# A minibinder against the RILP RH2 domain

The binder covered a largely hydrophobic surface on the RH2 domain of mouse Rab-interacting lysosomal protein (RILP), formed by two helices and the loop between them, with lysines along its margins.

Target sequence: QCGFSREELKQILQERNELKANVFLLKEELAYFQRELLTDHRVPGLLLEAMKVAVKKQRRKIKAKMLGTPEEAESSE

Starting binder sequence: SLEELNRRIMRGFRELLSLLKRISAAYDSGGSPASIRRLVREFRRVLRRTERDIAKVEDEEAYDAAAALAEAFSIFAERIEEKLQ

Modelled complex:
Amino acid sequence: QCGFSREELKQILQERNELKANVFLLKEELAYFQRELLTDHRVPGLLLEAMKVAVKKQRRKIKAKMLGTPEEAESSE
Amino acid sequence: SLEELNRRIMRGFRELLSLLKRISAAYDSGGSPASIRRLVREFRRVLRRTERDIAKVEDEEAYDAAAALAEAFSIFAERIEEKLQ
Repeated sequence: QCGFSREELKQILQERNELKANVFLLKEELAYFQRELLTDHRVPGLLLEAMKVAVKKQRRKIKAKMLGTPEEAESSE
Repeated sequence: SLEELNRRIMRGFRELLSLLKRISAAYDSGGSPASIRRLVREFRRVLRRTERDIAKVEDEEAYDAAAALAEAFSIFAERIEEKLQ
């Protein structure tokens, strides 16, 4: 059979929807975890500073991808 | 499955946070460098496992978010190790 049957297409679409739901849930759990870190008074300041560095690094990486340049070009302190 | 992968990633982050709090408490209370190094070794072990799971995430946005958190935990470990020199 050279193509997908109707049943196979339904299965593929259902699997795609399940995958999308799982990705959405992971993003939500990550966001929730990050918010808990930022609001928990027992989180040591060393981690909060590390999160600032990681966010800056992530922004450089995204900017480099959008501009097509290597990410090492920008220094952050 | 993706559900299992997601559960492993989030468990990894919760374990890292738990270990981080233990490391911070031990450091602040004057715990021995050797005992703190043992906690950091376990922290690094969990971090490596969690990073391997994160590498399996195919969605770019989810990967980037998870990788940023893992990077924060990695930076924390580096700074604790510097303090123990």

Binder helix 1 ran along the target from L19, past L26, L30 and F33, to the loop at P44. Binder helix 3 shared the L30 and F33 patch and also followed the target's second helix from L46 to K65. All structures and binding effects here were computed rather than measured, and may be mistaken. Each candidate was built on the running best, initially the starting binder, and compared with it.

## The start of helix 1 and the face of helix 3

The first candidate carried L2F, replacing a leucine that lay against target L19 and N22. It was predicted to diminish binding. The phenylalanine kept N22 but traded L19 for target V23, suggesting that a rigid ring fitted this end of the helix less well than leucine.

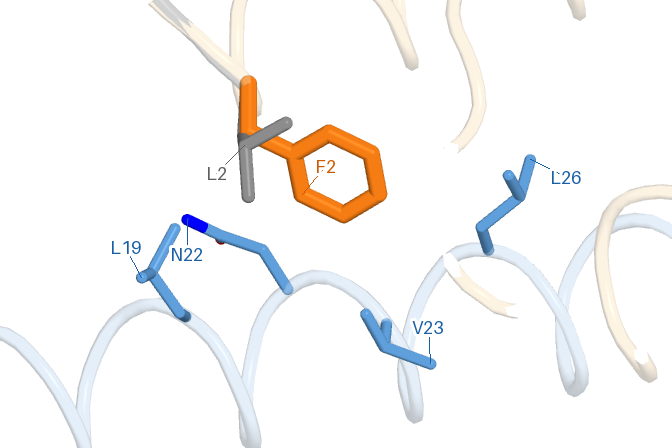
L2F beside target L19, N22, V23 and L26, with the old side chain gray, the new one orange and target residues blue. Only one of the repeated predictions is pictured each time, with dashes for its possible hydrogen bonds; some don't hold up in repeat predictions, and the text doesn't count them.

D64E/I75Y/R79Y altered helix 3. Binder D64 had hydrogen-bonded to target Q58 and formed a salt bridge with K65, while binder I75 covered target A50 and V53, and binder R79 lay on target L46. The combination was predicted to be strongly deleterious. The glutamate paired with target K61 instead, Y75 kept only A50, and Y79 stayed on L46. Losing the Q58 and V53 contacts may have mattered, but no single substitution could be blamed.

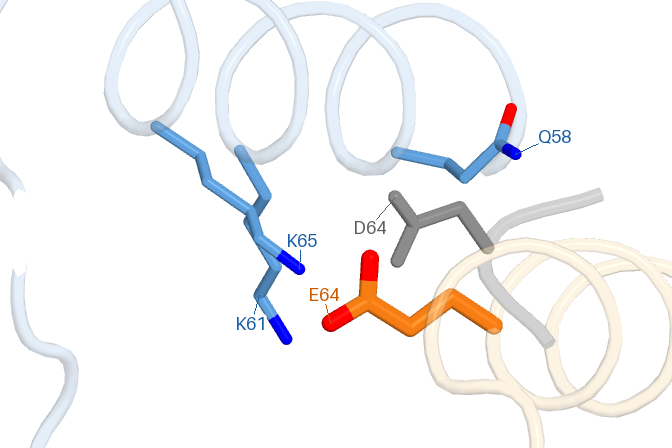
D64E with target Q58, K61 and K65.

A62W replaced an alanine near the start of helix 3 that rested against target K27. The prediction was for greatly diminished binding. The tryptophan touched target L26 as well as K27, but helix 1 lost contacts from L2 and N6 to target N22, and from M10 to target L26. Although other contacts formed, the bulky indole probably disturbed the seating of that neighbouring helix.

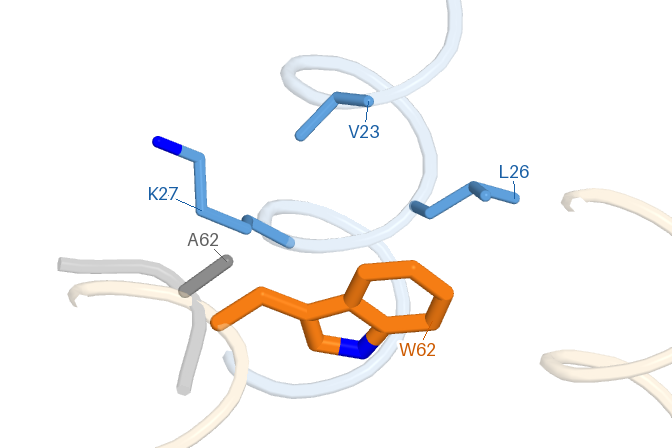
A62W with target V23, L26 and K27.

N6A/A68T/L69I involved both contacting helices. Binder N6 had touched target L26 and hydrogen-bonded to the backbone of N22; on helix 3, A68 met target Q58 and L69 met target F33. Together the substitutions were predicted to boost binding, and this candidate became the running best. A6 retained L26 without the hydrogen bond, T68 sat against target A54 and V55, and I69 kept F33. Compact, branched side chains may have fitted these nonpolar surfaces more closely, though the three contributions could not be separated.

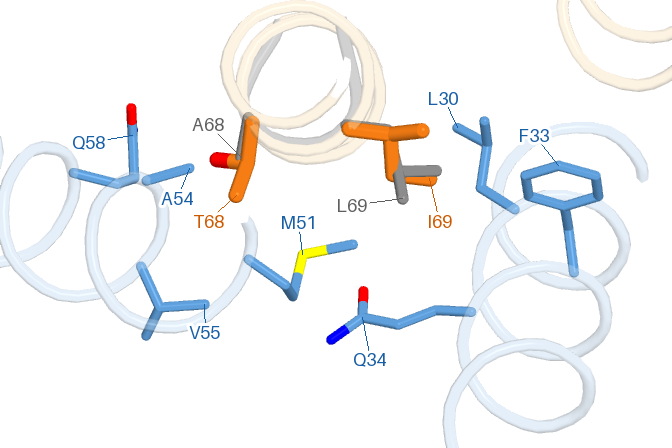
L69I and A68T among target L30, F33, Q34, M51, A54, V55 and Q58.

## The rim along the target's first helix

On helix 1, E3Y changed a glutamate that only grazed target N22. Its predicted effect was neutral, and E3 stayed. The tyrosine made equally little contact, so its ring presumably found nothing to bury itself against.

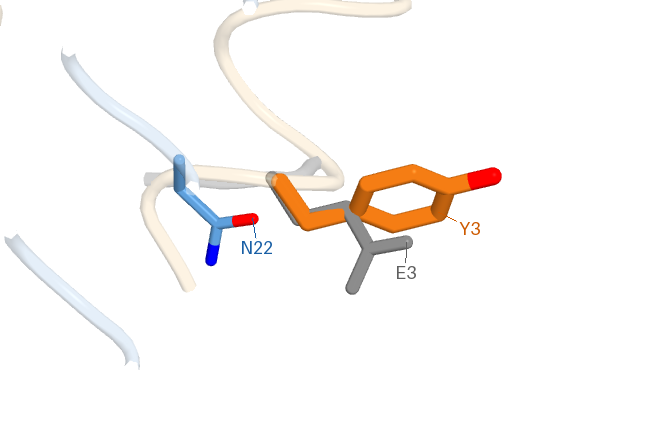
E3Y near target N22.

V57I lay in the binder loop preceding helix 3, where valine sat just within reach of target L26. A slight boost to binding was predicted, and the substitution was carried forward. Isoleucine still only brushed L26, while binder I69 gained a contact with target Q34 and two other helix 3 contacts lapsed. The contacts offered no clear explanation for the small gain.

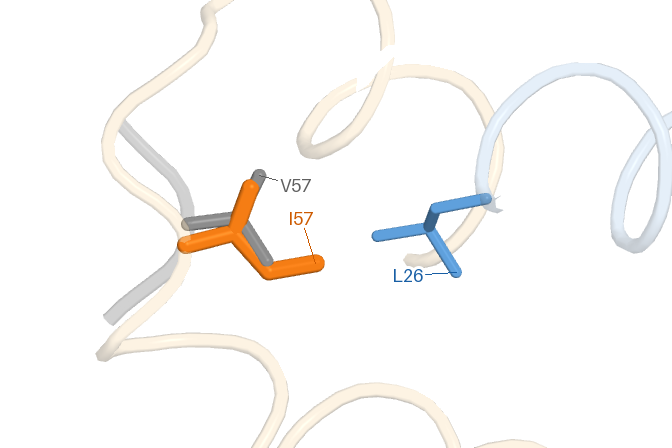
V57I near target L26.

L2Y returned to the binder's N-terminal leucine, which by then touched target L19, N22 and V23. This candidate was predicted to be deleterious. Tyrosine held all three partners and added target L26, but binder I69 lost target L30 and Q34. With phenylalanine also disfavoured, a large ring here seemed hard to accommodate, even when it reached more of the target.

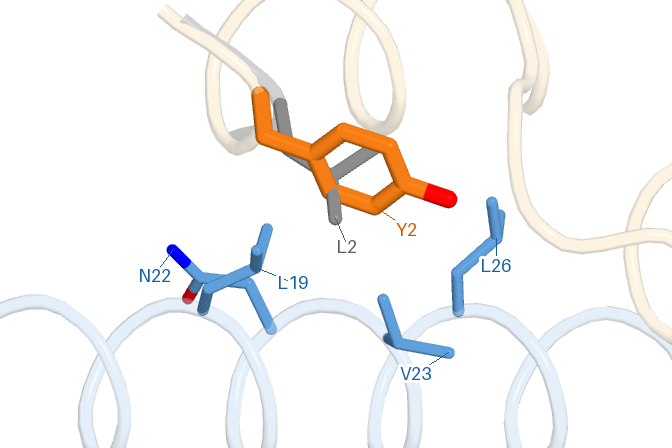
L2Y with target L19, N22, V23 and L26.

## The central patch and the target's loop

F73Y added a hydroxyl to a helix 3 ring that bridged target F33 and L47, one from each target helix. Predicted binding was essentially unchanged, and the running best kept phenylalanine. The tyrosine retained L47 but not F33. An aromatic ring apparently still filled the space adequately, with no net benefit from the polar group.

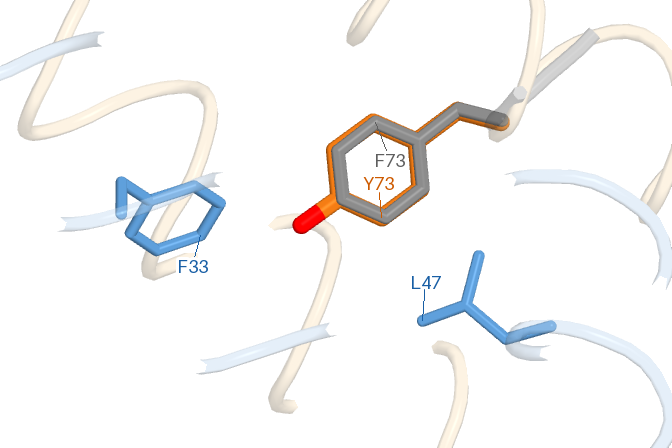
F73Y with target F33 and L47.

Toward the end of helix 1 came K21F. This lysine had formed a salt bridge with target D40 in the starting model, but in the running best it merely skimmed target R42 and P44. The substitution was predicted to be slightly beneficial and was retained. Phenylalanine settled against both loop residues, and binder F76 regained a contact with target L47. The proline ring and the aliphatic stem of arginine plausibly made a good seat for an aromatic face.

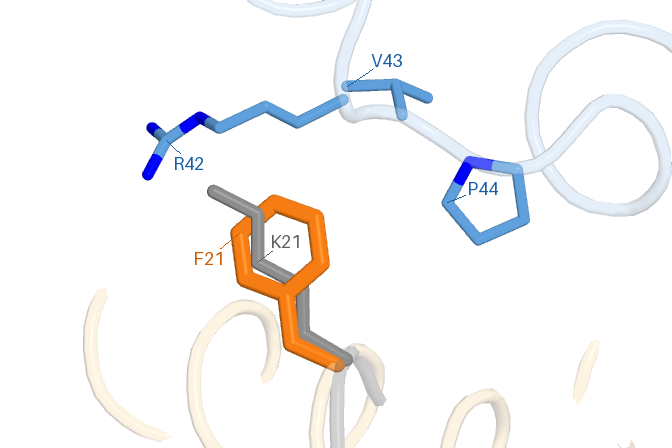
K21F beside target R42, V43 and P44.

A72Y changed a helix 3 alanine that sat against target A50 and M51. Binding was predicted to diminish. The tyrosine hydrogen-bonded to target Q34 and touched L37, M51 and A54, yet binder E60 lost its salt bridge to target K65 and binder A62 lost target L26. Making room for the ring probably shifted helix 3, at a cost the new contacts did not repay.

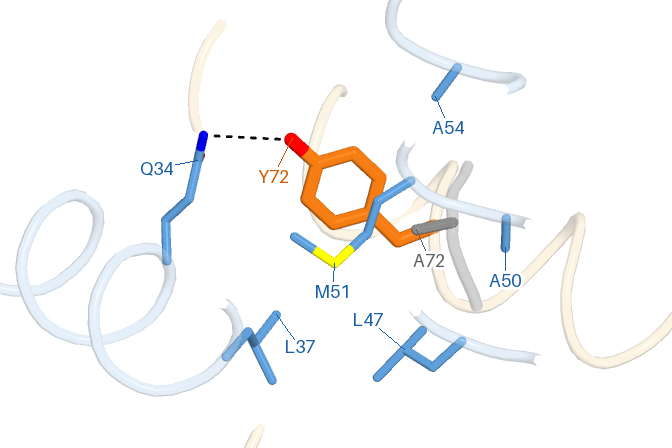
A72Y among target Q34, L37, L47, A50, M51 and A54.

With F73Q, the binder phenylalanine spanning target F33 and L47 became a flexible amide. The change was predicted to be deleterious. Glutamine scarcely reached target L37 and L47 and no longer met F33. Since tyrosine had been tolerated, the likely problem was the loss of a broad aromatic surface in a hydrophobic site.

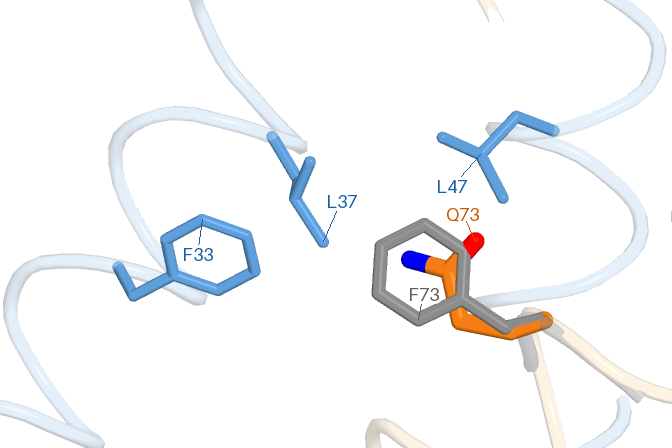
F73Q with target F33, L37 and L47.

L20A shortened a helix 1 side chain that lay on target P44 and L47. It was predicted to boost binding, giving a new running best. Alanine made only marginal contact with either residue, while binder K83 picked up target L46. Relief of crowding beside the target's loop was one possible reason, although the contacts alone did not account for the gain.

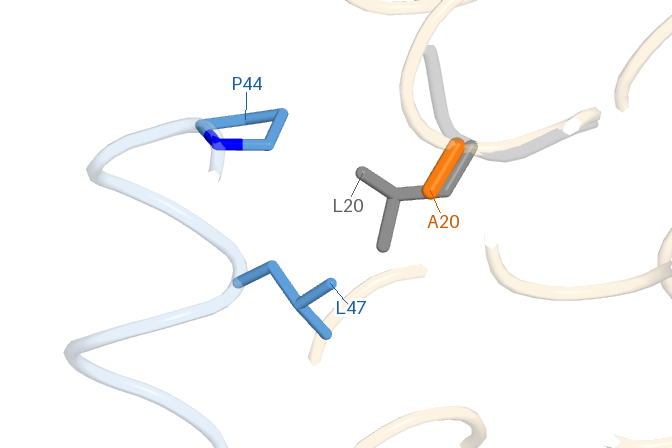
L20A near target P44 and L47.

## The flanks of the interface

E71D shortened a helix 3 glutamate that touched target A54 and formed a salt bridge with K57. This was predicted to be neutral, so E71 remained. Aspartate preserved both interactions, suggesting that the flexible lysine could meet an acid of either length.

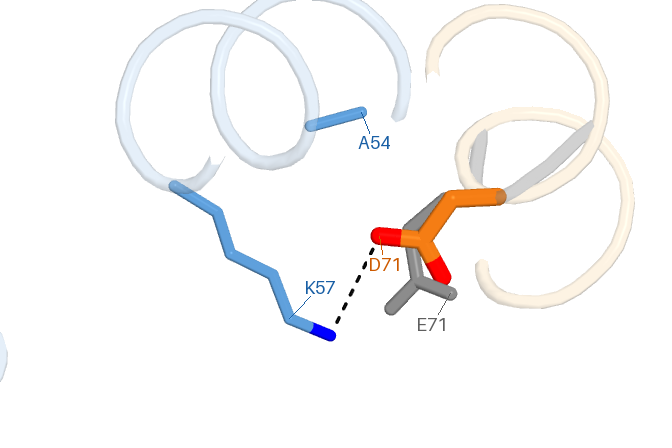
E71D with target A54 and K57.

I57L revisited the binder loop, where isoleucine lightly brushed target L26. No appreciable change in binding was predicted, and I57 was kept. Leucine engaged L26 more fully, as did binder M10, so closer contact with that target residue did not appear sufficient for a gain.

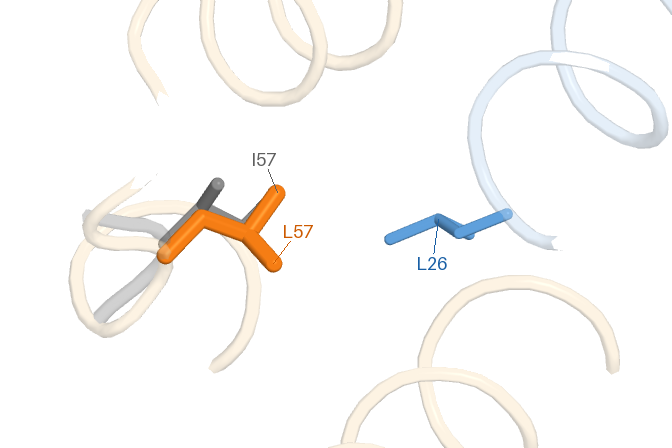
I57L beside target L26.

## The interface as a whole

The best design overall carried N6A/L20A/K21F/V57I/A68T/L69I. Relative to the starting binder, this set was predicted to boost binding greatly, and the interface was modelled with confidence.

Final binder sequence: SLEELARRIMRGFRELLSLAFRISAAYDSGGSPASIRRLVREFRRVLRRTERDIAKIEDEEAYDAAATIAEAFSIFAERIEEKLQ

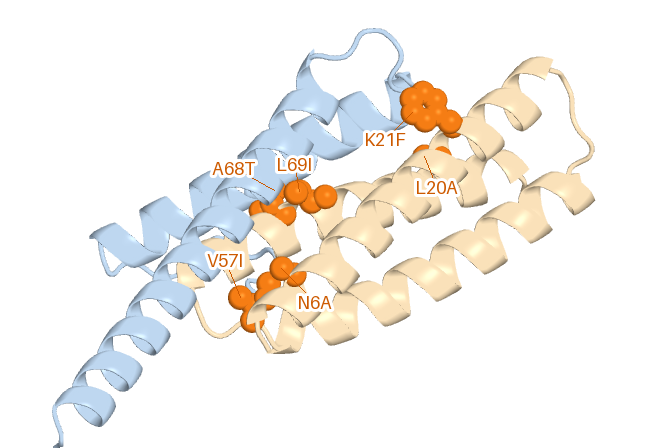
The whole final complex, with the target pale blue, the binder pale orange and the side chains that differ from the start shown as orange spheres.

The predictions favoured a binder with a continuous hydrophobic face. Binder M10, F13, L17 and I69 covered the target patch around L30, F33 and L37, while binder F73, F76 and I80 extended that surface to target L46 and L47. Position 73 did best with an aromatic ring, and phenylalanine at 21 was slightly preferred over lysine against the target's loop. Threonine at 68 and isoleucine at 69 were favoured as a set with alanine at 6. At the margins, binder acids D59, E60, E61 and E71 faced target lysines, with either acid acceptable at 71. Isoleucine and leucine served about equally at binder position 57.

Elsewhere the predictions favoured restraint in size: leucine at binder position 2, and alanine at 20, 62 and 72. They argued against large rings at 2, 62 and 72, glutamine at 73, and the combination D64E/I75Y/R79Y. Against this target, a larger side chain that made more contacts of its own often fared worse than a smaller one, probably because it unsettled the helices around it.